The target is a thymidine kinase from a viral metagenome, possibly a single domain of it.

Target sequence: MSLELIIGPMFAGKTSALQSIIRRHEALGMKCAVYKPMSDTRYGKDFYMYSHDQSKVSALPVKYLTTHQEYEPYTISKLIVIEEGQFFDDLHEFVLKAVERDGKHVVVAGLDGDYFRKPFGQILQLIPLADRVTKLTSLCKACGDGTIGLFSFRTNKSKETVEVGGSEAYIPLCRKHYITYSESLDRDEPLPTRQETLADLPTMSLPWQTRLDTCQT

Starting minibinder sequence: QEMSPKEKLERFLDLHYNFKKNGGTKEDINELKSLKKKIIKYLKENGYEYQVMERLMKQRIRSLEKQ

Nothing was measured experimentally, and all structures and binding outcomes are computational predictions.

## Trial 1: Tyr42 to Phe

Binder Tyr42, in helix 2, lay against target Tyr43 and Phe47 and was replaced with Phe. With the starting design as parent, the predicted binding outcome was a wash. Phe42 kept both contacts, suggesting that the hydroxyl contributed little. The parent was retained.

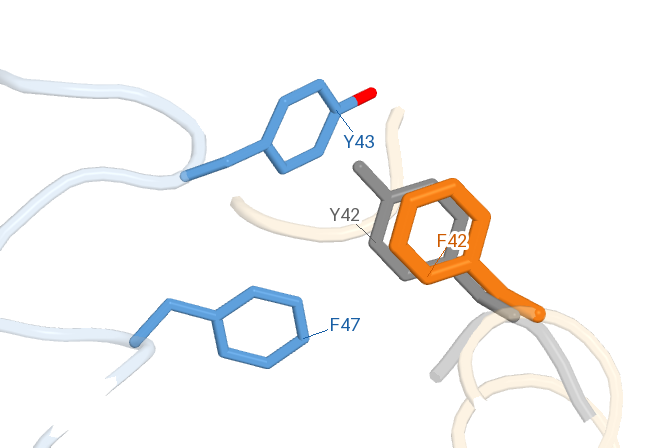
Binder Tyr42 to Phe, with the old side chain in gray, the new one in orange, and target Tyr43 and Phe47 in blue. In every panel, a dashed line is a polar contact in that particular model; only those that persist from model to model count as bonds in the text.

## Trial 2: Met53 to Val

In helix 3, binder Met53, which touched target Tyr50, was changed to Val. The computed outcome for binding was essentially no change. Val53 touched target Tyr50 and Ser51, so a shorter hydrophobic side chain apparently sufficed. It was not carried forward.

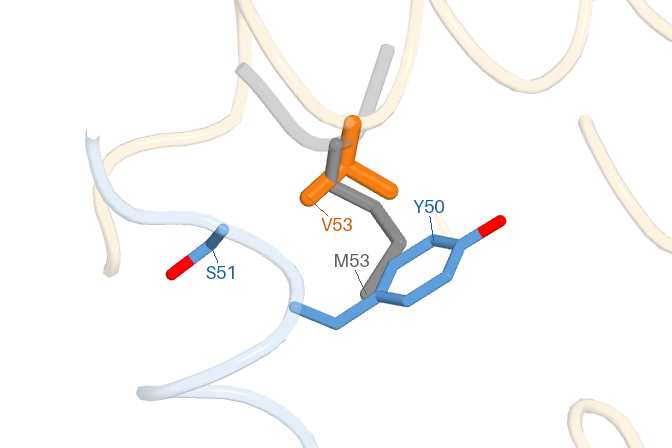
Binder Met53 to Val, beside target Tyr50 and Ser51.

## Trial 3: Glu10 to Tyr

Binder Glu10, in helix 1, only grazed target Met38 and Lys63. With Glu10 to Tyr, the binder was predicted to grip the target about as well as the parent. Tyr10 rested against target Met38 and hydrogen-bonded to Asp40, but these added contacts brought no evident benefit, and the parent was kept.

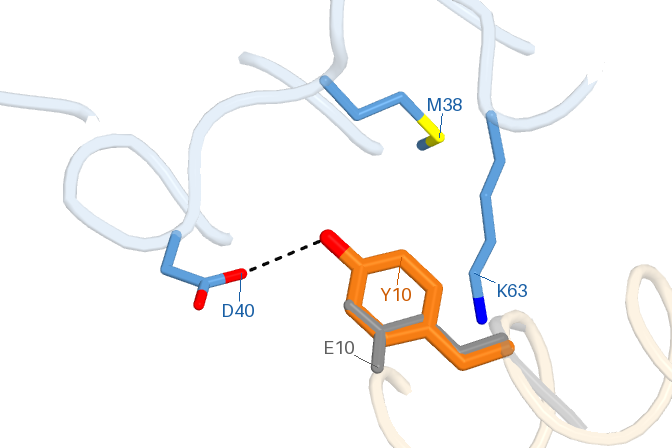
Binder Glu10 to Tyr, with target Met38, Asp40 and Lys63.

## Trial 4: Tyr17 to Met

Binder Tyr17, in helix 1, contacted target Tyr64 and Thr67. After Tyr17 to Met, the binder showed a loss in predicted affinity relative to the parent. The variant could not be placed reliably on the target, leaving its contacts unknown. A flexible methionine may substitute poorly for a ring lying against target Tyr64. Tyr17 was retained.

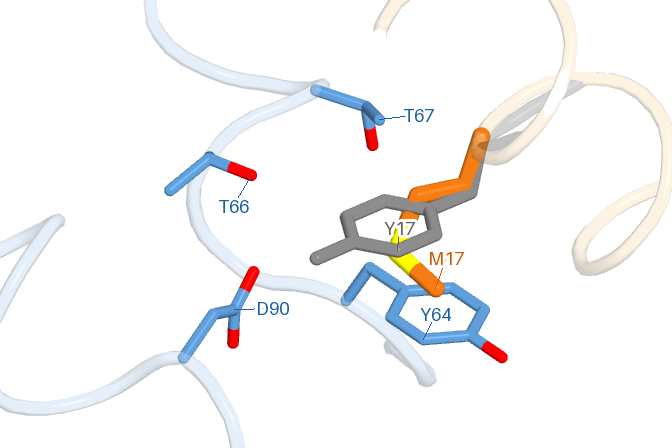
Binder Tyr17 to Met, overlaid on the parent's pose, with target Tyr64, Thr66, Thr67 and Asp90.

## Trial 5: Leu13 to Tyr

Binder Leu13, in helix 1, touched only target Met38. The Leu13 to Tyr variant was predicted to bind far more strongly and became the parent.

Tyr13 reached target Met38, Pro61, Val62, Lys63, Tyr64 and His68, and hydrogen-bonded to the Pro61 backbone. The pose shifted, bringing binder Leu9 and Met53 against target Pro61, while binder His16 left target Thr67 and binder Lys21 lost its salt bridge to target Glu93. The ring probably filled space that leucine could not reach, with its hydroxyl providing a polar anchor.

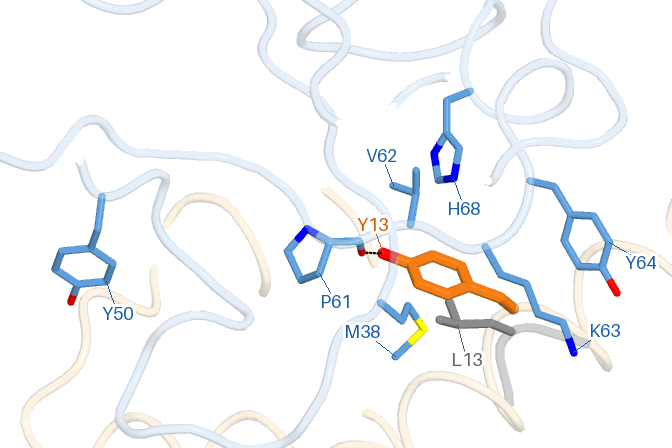
Binder Leu13 to Tyr, with target Met38, Tyr50, Pro61 through Tyr64, and His68.

## Trial 6: Lys6 to Met

Binder Lys6, early in helix 1, lay against target Met38 and Ser39 and was replaced with Met. Relative to the parent, the predicted binding outcome was a gain, and the replacement was carried forward.

Met6 contacted target Met38, Lys45, Phe47 and Pro61. Binder Lys20 gained a hydrogen bond to target Tyr71, although binder Tyr13 lost some packing. The benefit may have come less from the new contacts than from removing a positive charge beside a hydrophobic patch and target Lys45.

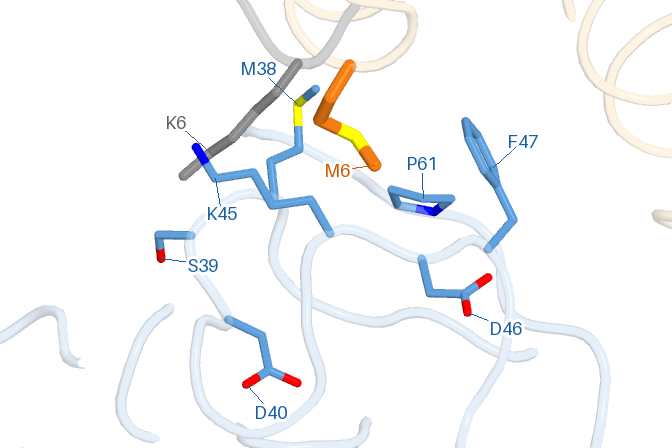
Binder Lys6 to Met, with target residues including Met38, Ser39, Lys45, Phe47 and Pro61.

## Trial 7: Leu9 to Gln

In helix 1, binder Leu9, nestled among target Met38, Phe47 and Pro61, was changed to Gln. The computed outcome for binding was a steep decline. Gln9 still touched Met38 and hydrogen-bonded to the Pro61 backbone, but both it and binder Met6 lost their packing against Phe47 and Pro61. The hydrogen bond probably could not repay the cost of burying an amide in this nonpolar patch. Leu9 was retained.

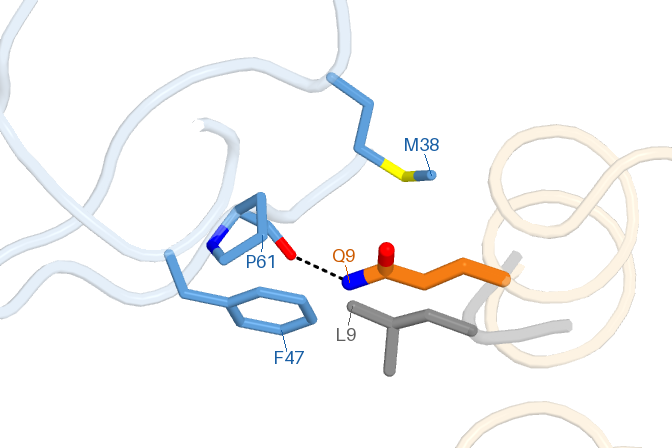
Binder Leu9 to Gln, among target Met38, Phe47 and Pro61.

## Trial 8: Arg60 to Met

Binder Arg60, in helix 3, lay against target Tyr71 and hydrogen-bonded to His68 and the Thr67 backbone. With Arg60 to Met, the binder was predicted to grip the target better, and this variant became the parent.

Met60 kept only the Tyr71 contact. Elsewhere, binder Tyr13 regained its packing against target Pro61 and Lys63. Methionine may have covered Tyr71 without the cost of stripping water from a charged group, while letting helix 1 settle more closely.

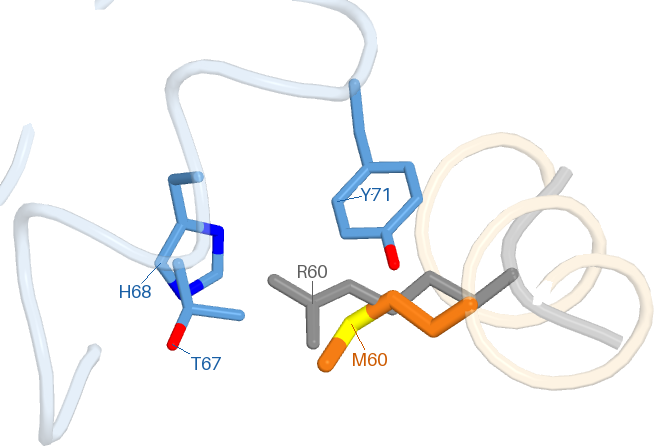
Binder Arg60 to Met, with target Thr67, His68 and Tyr71.

## Trial 9: Met6 to Ala

Binder Met6 contacted target Met38, Phe47 and Pro61. After Met6 to Ala, predicted affinity was on a par with the parent's. Ala6 only brushed Met38, while binder Met53 gained contact with Pro61. This suggested that removing lysine had mattered more than adding methionine. The parent was kept.

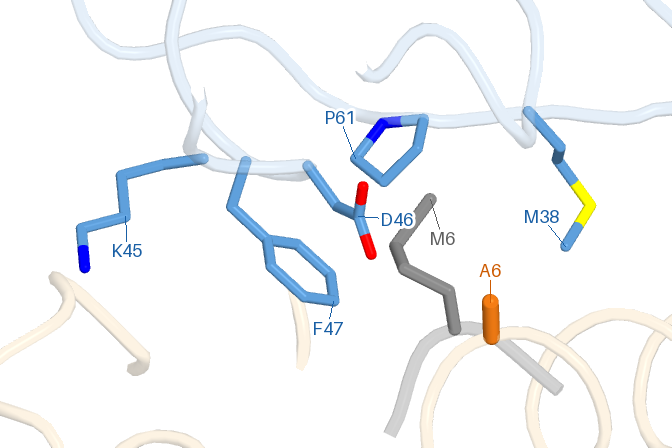
Binder Met6 to Ala, with target Met38, Lys45, Asp46, Phe47 and Pro61.

## Trial 10: Arg55 to His

Binder Arg55, in helix 3, formed a salt bridge with target Glu72 and was replaced with His. Against the parent, the predicted binding outcome was neutral. His55 touched Glu72 and hydrogen-bonded to it, perhaps compensating for the lost ion pair. Arg55 was retained.

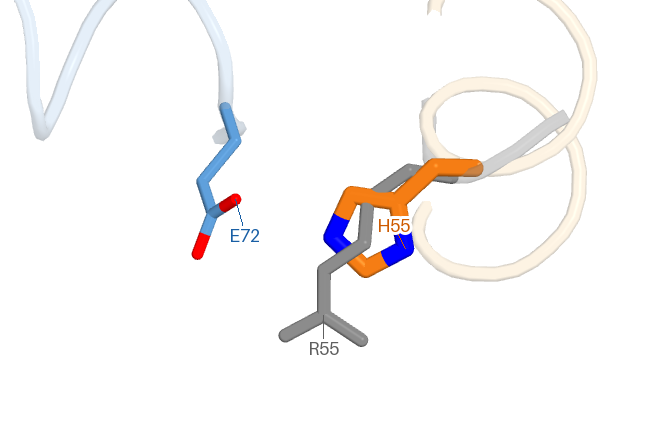
Binder Arg55 to His, beside target Glu72.

## Trial 11: Glu49 to Leu

In the loop between helices 2 and 3, binder Glu49, which scarcely reached target Tyr48 and Ser58, was changed to Leu. The computed outcome for binding was no appreciable change. Leu49 only grazed Ser58, probably burying too little surface to matter. The parent was kept.

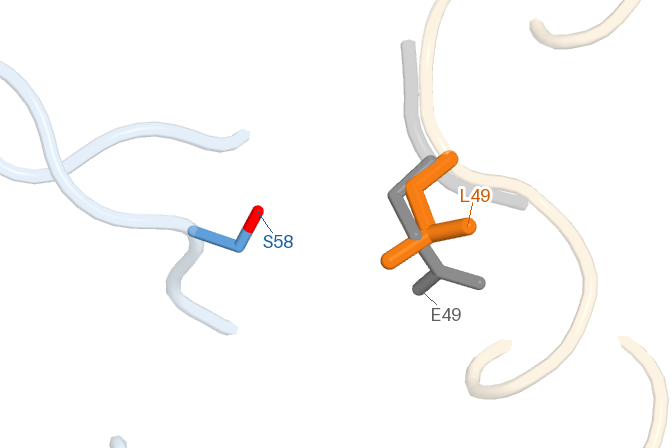
Binder Glu49 to Leu, near target Ser58.

## Trial 12: Tyr48 to Glu

The binder's Tyr48, in the same loop, rested against target Asp46, Phe47 and Tyr48. With Tyr48 to Glu, the binder's predicted grip was about the same. Glu48 touched only the target's Tyr48, forming a hydrogen bond that may have offset the lost packing. The replacement was not adopted.

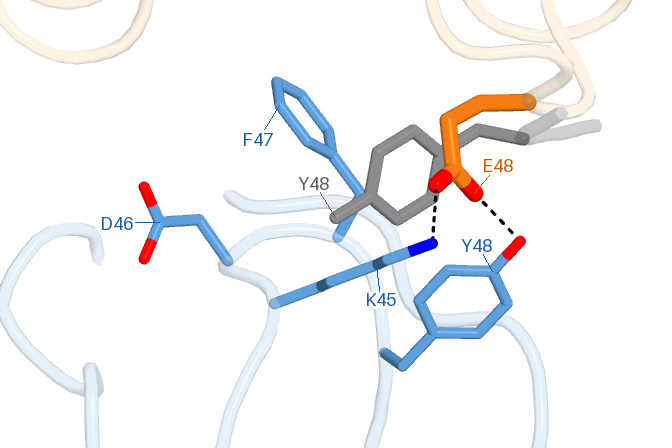
Binder Tyr48 to Glu, with target Lys45, Asp46, Phe47 and Tyr48.

## Trial 13: Met6 to Gln

Binder Met6 lay against target Met38, Phe47 and Pro61 in the parent. The Met6 to Gln variant was predicted to bind about as strongly. Gln6 made only glancing contact with target Met38, Ser39, Lys45, Phe47 and Tyr48, again suggesting that this position accepted varied uncharged residues. Met6 was retained.

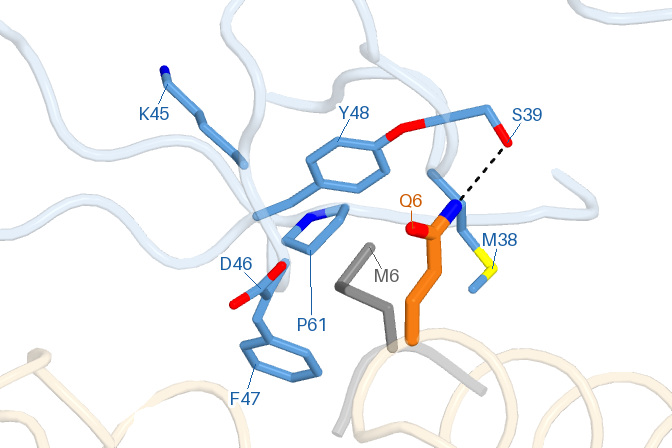
Binder Met6 to Gln, with target Met38, Ser39, Lys45 through Tyr48, and Pro61.

## Trial 14: Tyr13 to Arg

Binder Tyr13 contacted target Met38, Pro61, Val62, Lys63 and His68 and hydrogen-bonded to the Pro61 backbone. After Tyr13 to Arg, the binder showed a large loss in predicted affinity relative to the parent.

Arg13 touched only Met38 and Lys63, without the backbone hydrogen bond. Binder Glu10 also lost its salt bridge to target Lys63, and binder Asp14 its hydrogen bond to target Tyr64. Arginine probably filled the ring's site poorly and placed an unfavorable charge beside Lys63. Tyr13 was retained.

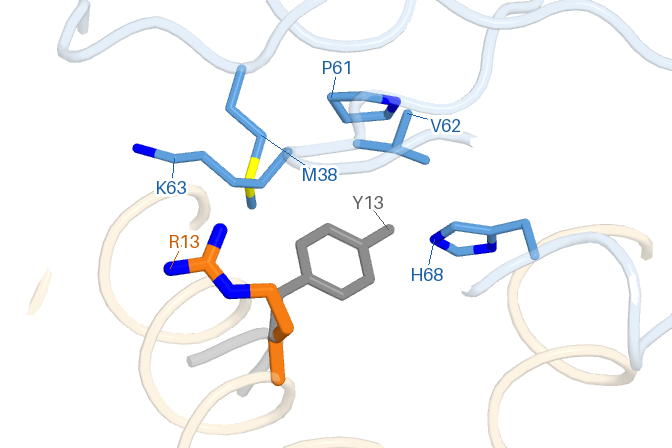
Binder Tyr13 to Arg, with target Met38, Pro61, Val62, Lys63 and His68.

## Trial 15: Glu49 to Asp

Binder Glu49, in marginal contact with target Tyr48 and Ser58, was shortened to Asp. The variant was predicted to bind about as strongly as the parent. Asp49 skimmed the same residues, consistent with a peripheral role for this loop position. The parent was kept.

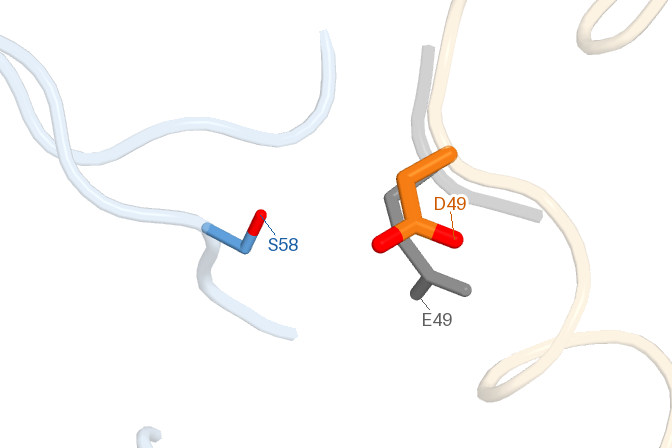
Binder Glu49 to Asp, near target Ser58.

## Trial 16: Tyr48 to Asn

Binder Tyr48, whose ring met target Asp46, Phe47 and Tyr48, was replaced with Asn. Compared with the parent, the predicted binding outcome was a wash. Asn48 hardly reached target Phe47 and Tyr48, so the ring seemed dispensable even without a compensating hydrogen bond. The parent was retained.

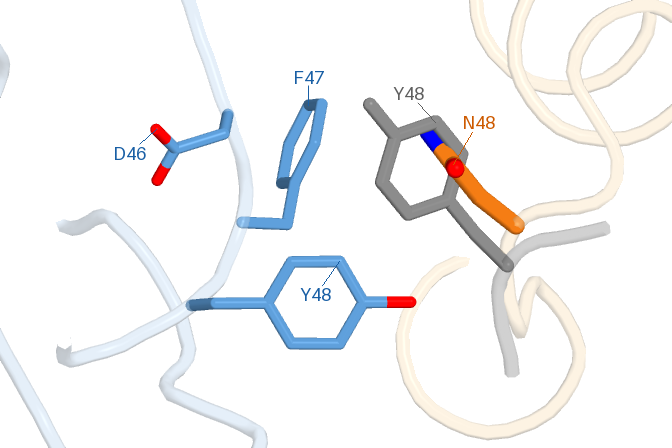
Binder Tyr48 to Asn, with target Asp46, Phe47 and Tyr48.

## Resulting design and target preferences

The best design combined Leu13 to Tyr, Lys6 to Met and Arg60 to Met. It was predicted to bind far better than the starting design, with a confidently modelled interface.

Final sequence: QEMSPMEKLERFYDLHYNFKKNGGTKEDINELKSLKKKIIKYLKENGYEYQVMERLMKQMIRSLEKQ

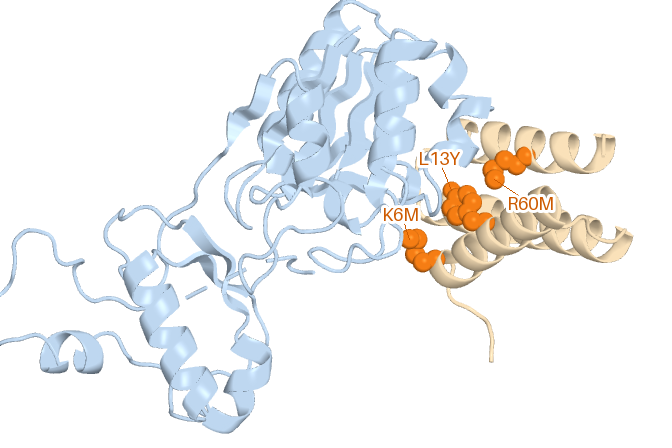
The final complex, with the target in pale blue, the binder in pale orange, and side chains that differ from the start as orange spheres.

The predictions favored an interface anchored by binder helix 1. Position 9 favored hydrophobic leucine against target Met38, Phe47 and Pro61. Position 13 favored tyrosine, which spanned target Met38, Pro61 through Lys63, and His68 while hydrogen-bonding to the backbone. At position 17, tyrosine against target Tyr64 was preferred to methionine, though the structural reason was uncertain. Around these residues, binder Glu10 and Asp14 paired with target Lys63, and binder Lys20 with target Glu70, but the value of these salt bridges was not isolated.

Binder helix 3 covered target Tyr71, where position 60 favored methionine over arginine despite the loss of hydrogen bonds. Binder position 6 accepted Met, Ala or Gln, and positions 10, 42, 48, 49, 53 and 55 tolerated the replacements tried. Overall, the predictions favored keeping the leucine at binder position 9 and the tyrosines at 13 and 17, while avoiding a polar side chain at 9 and positive charge at 6, 13 and 60.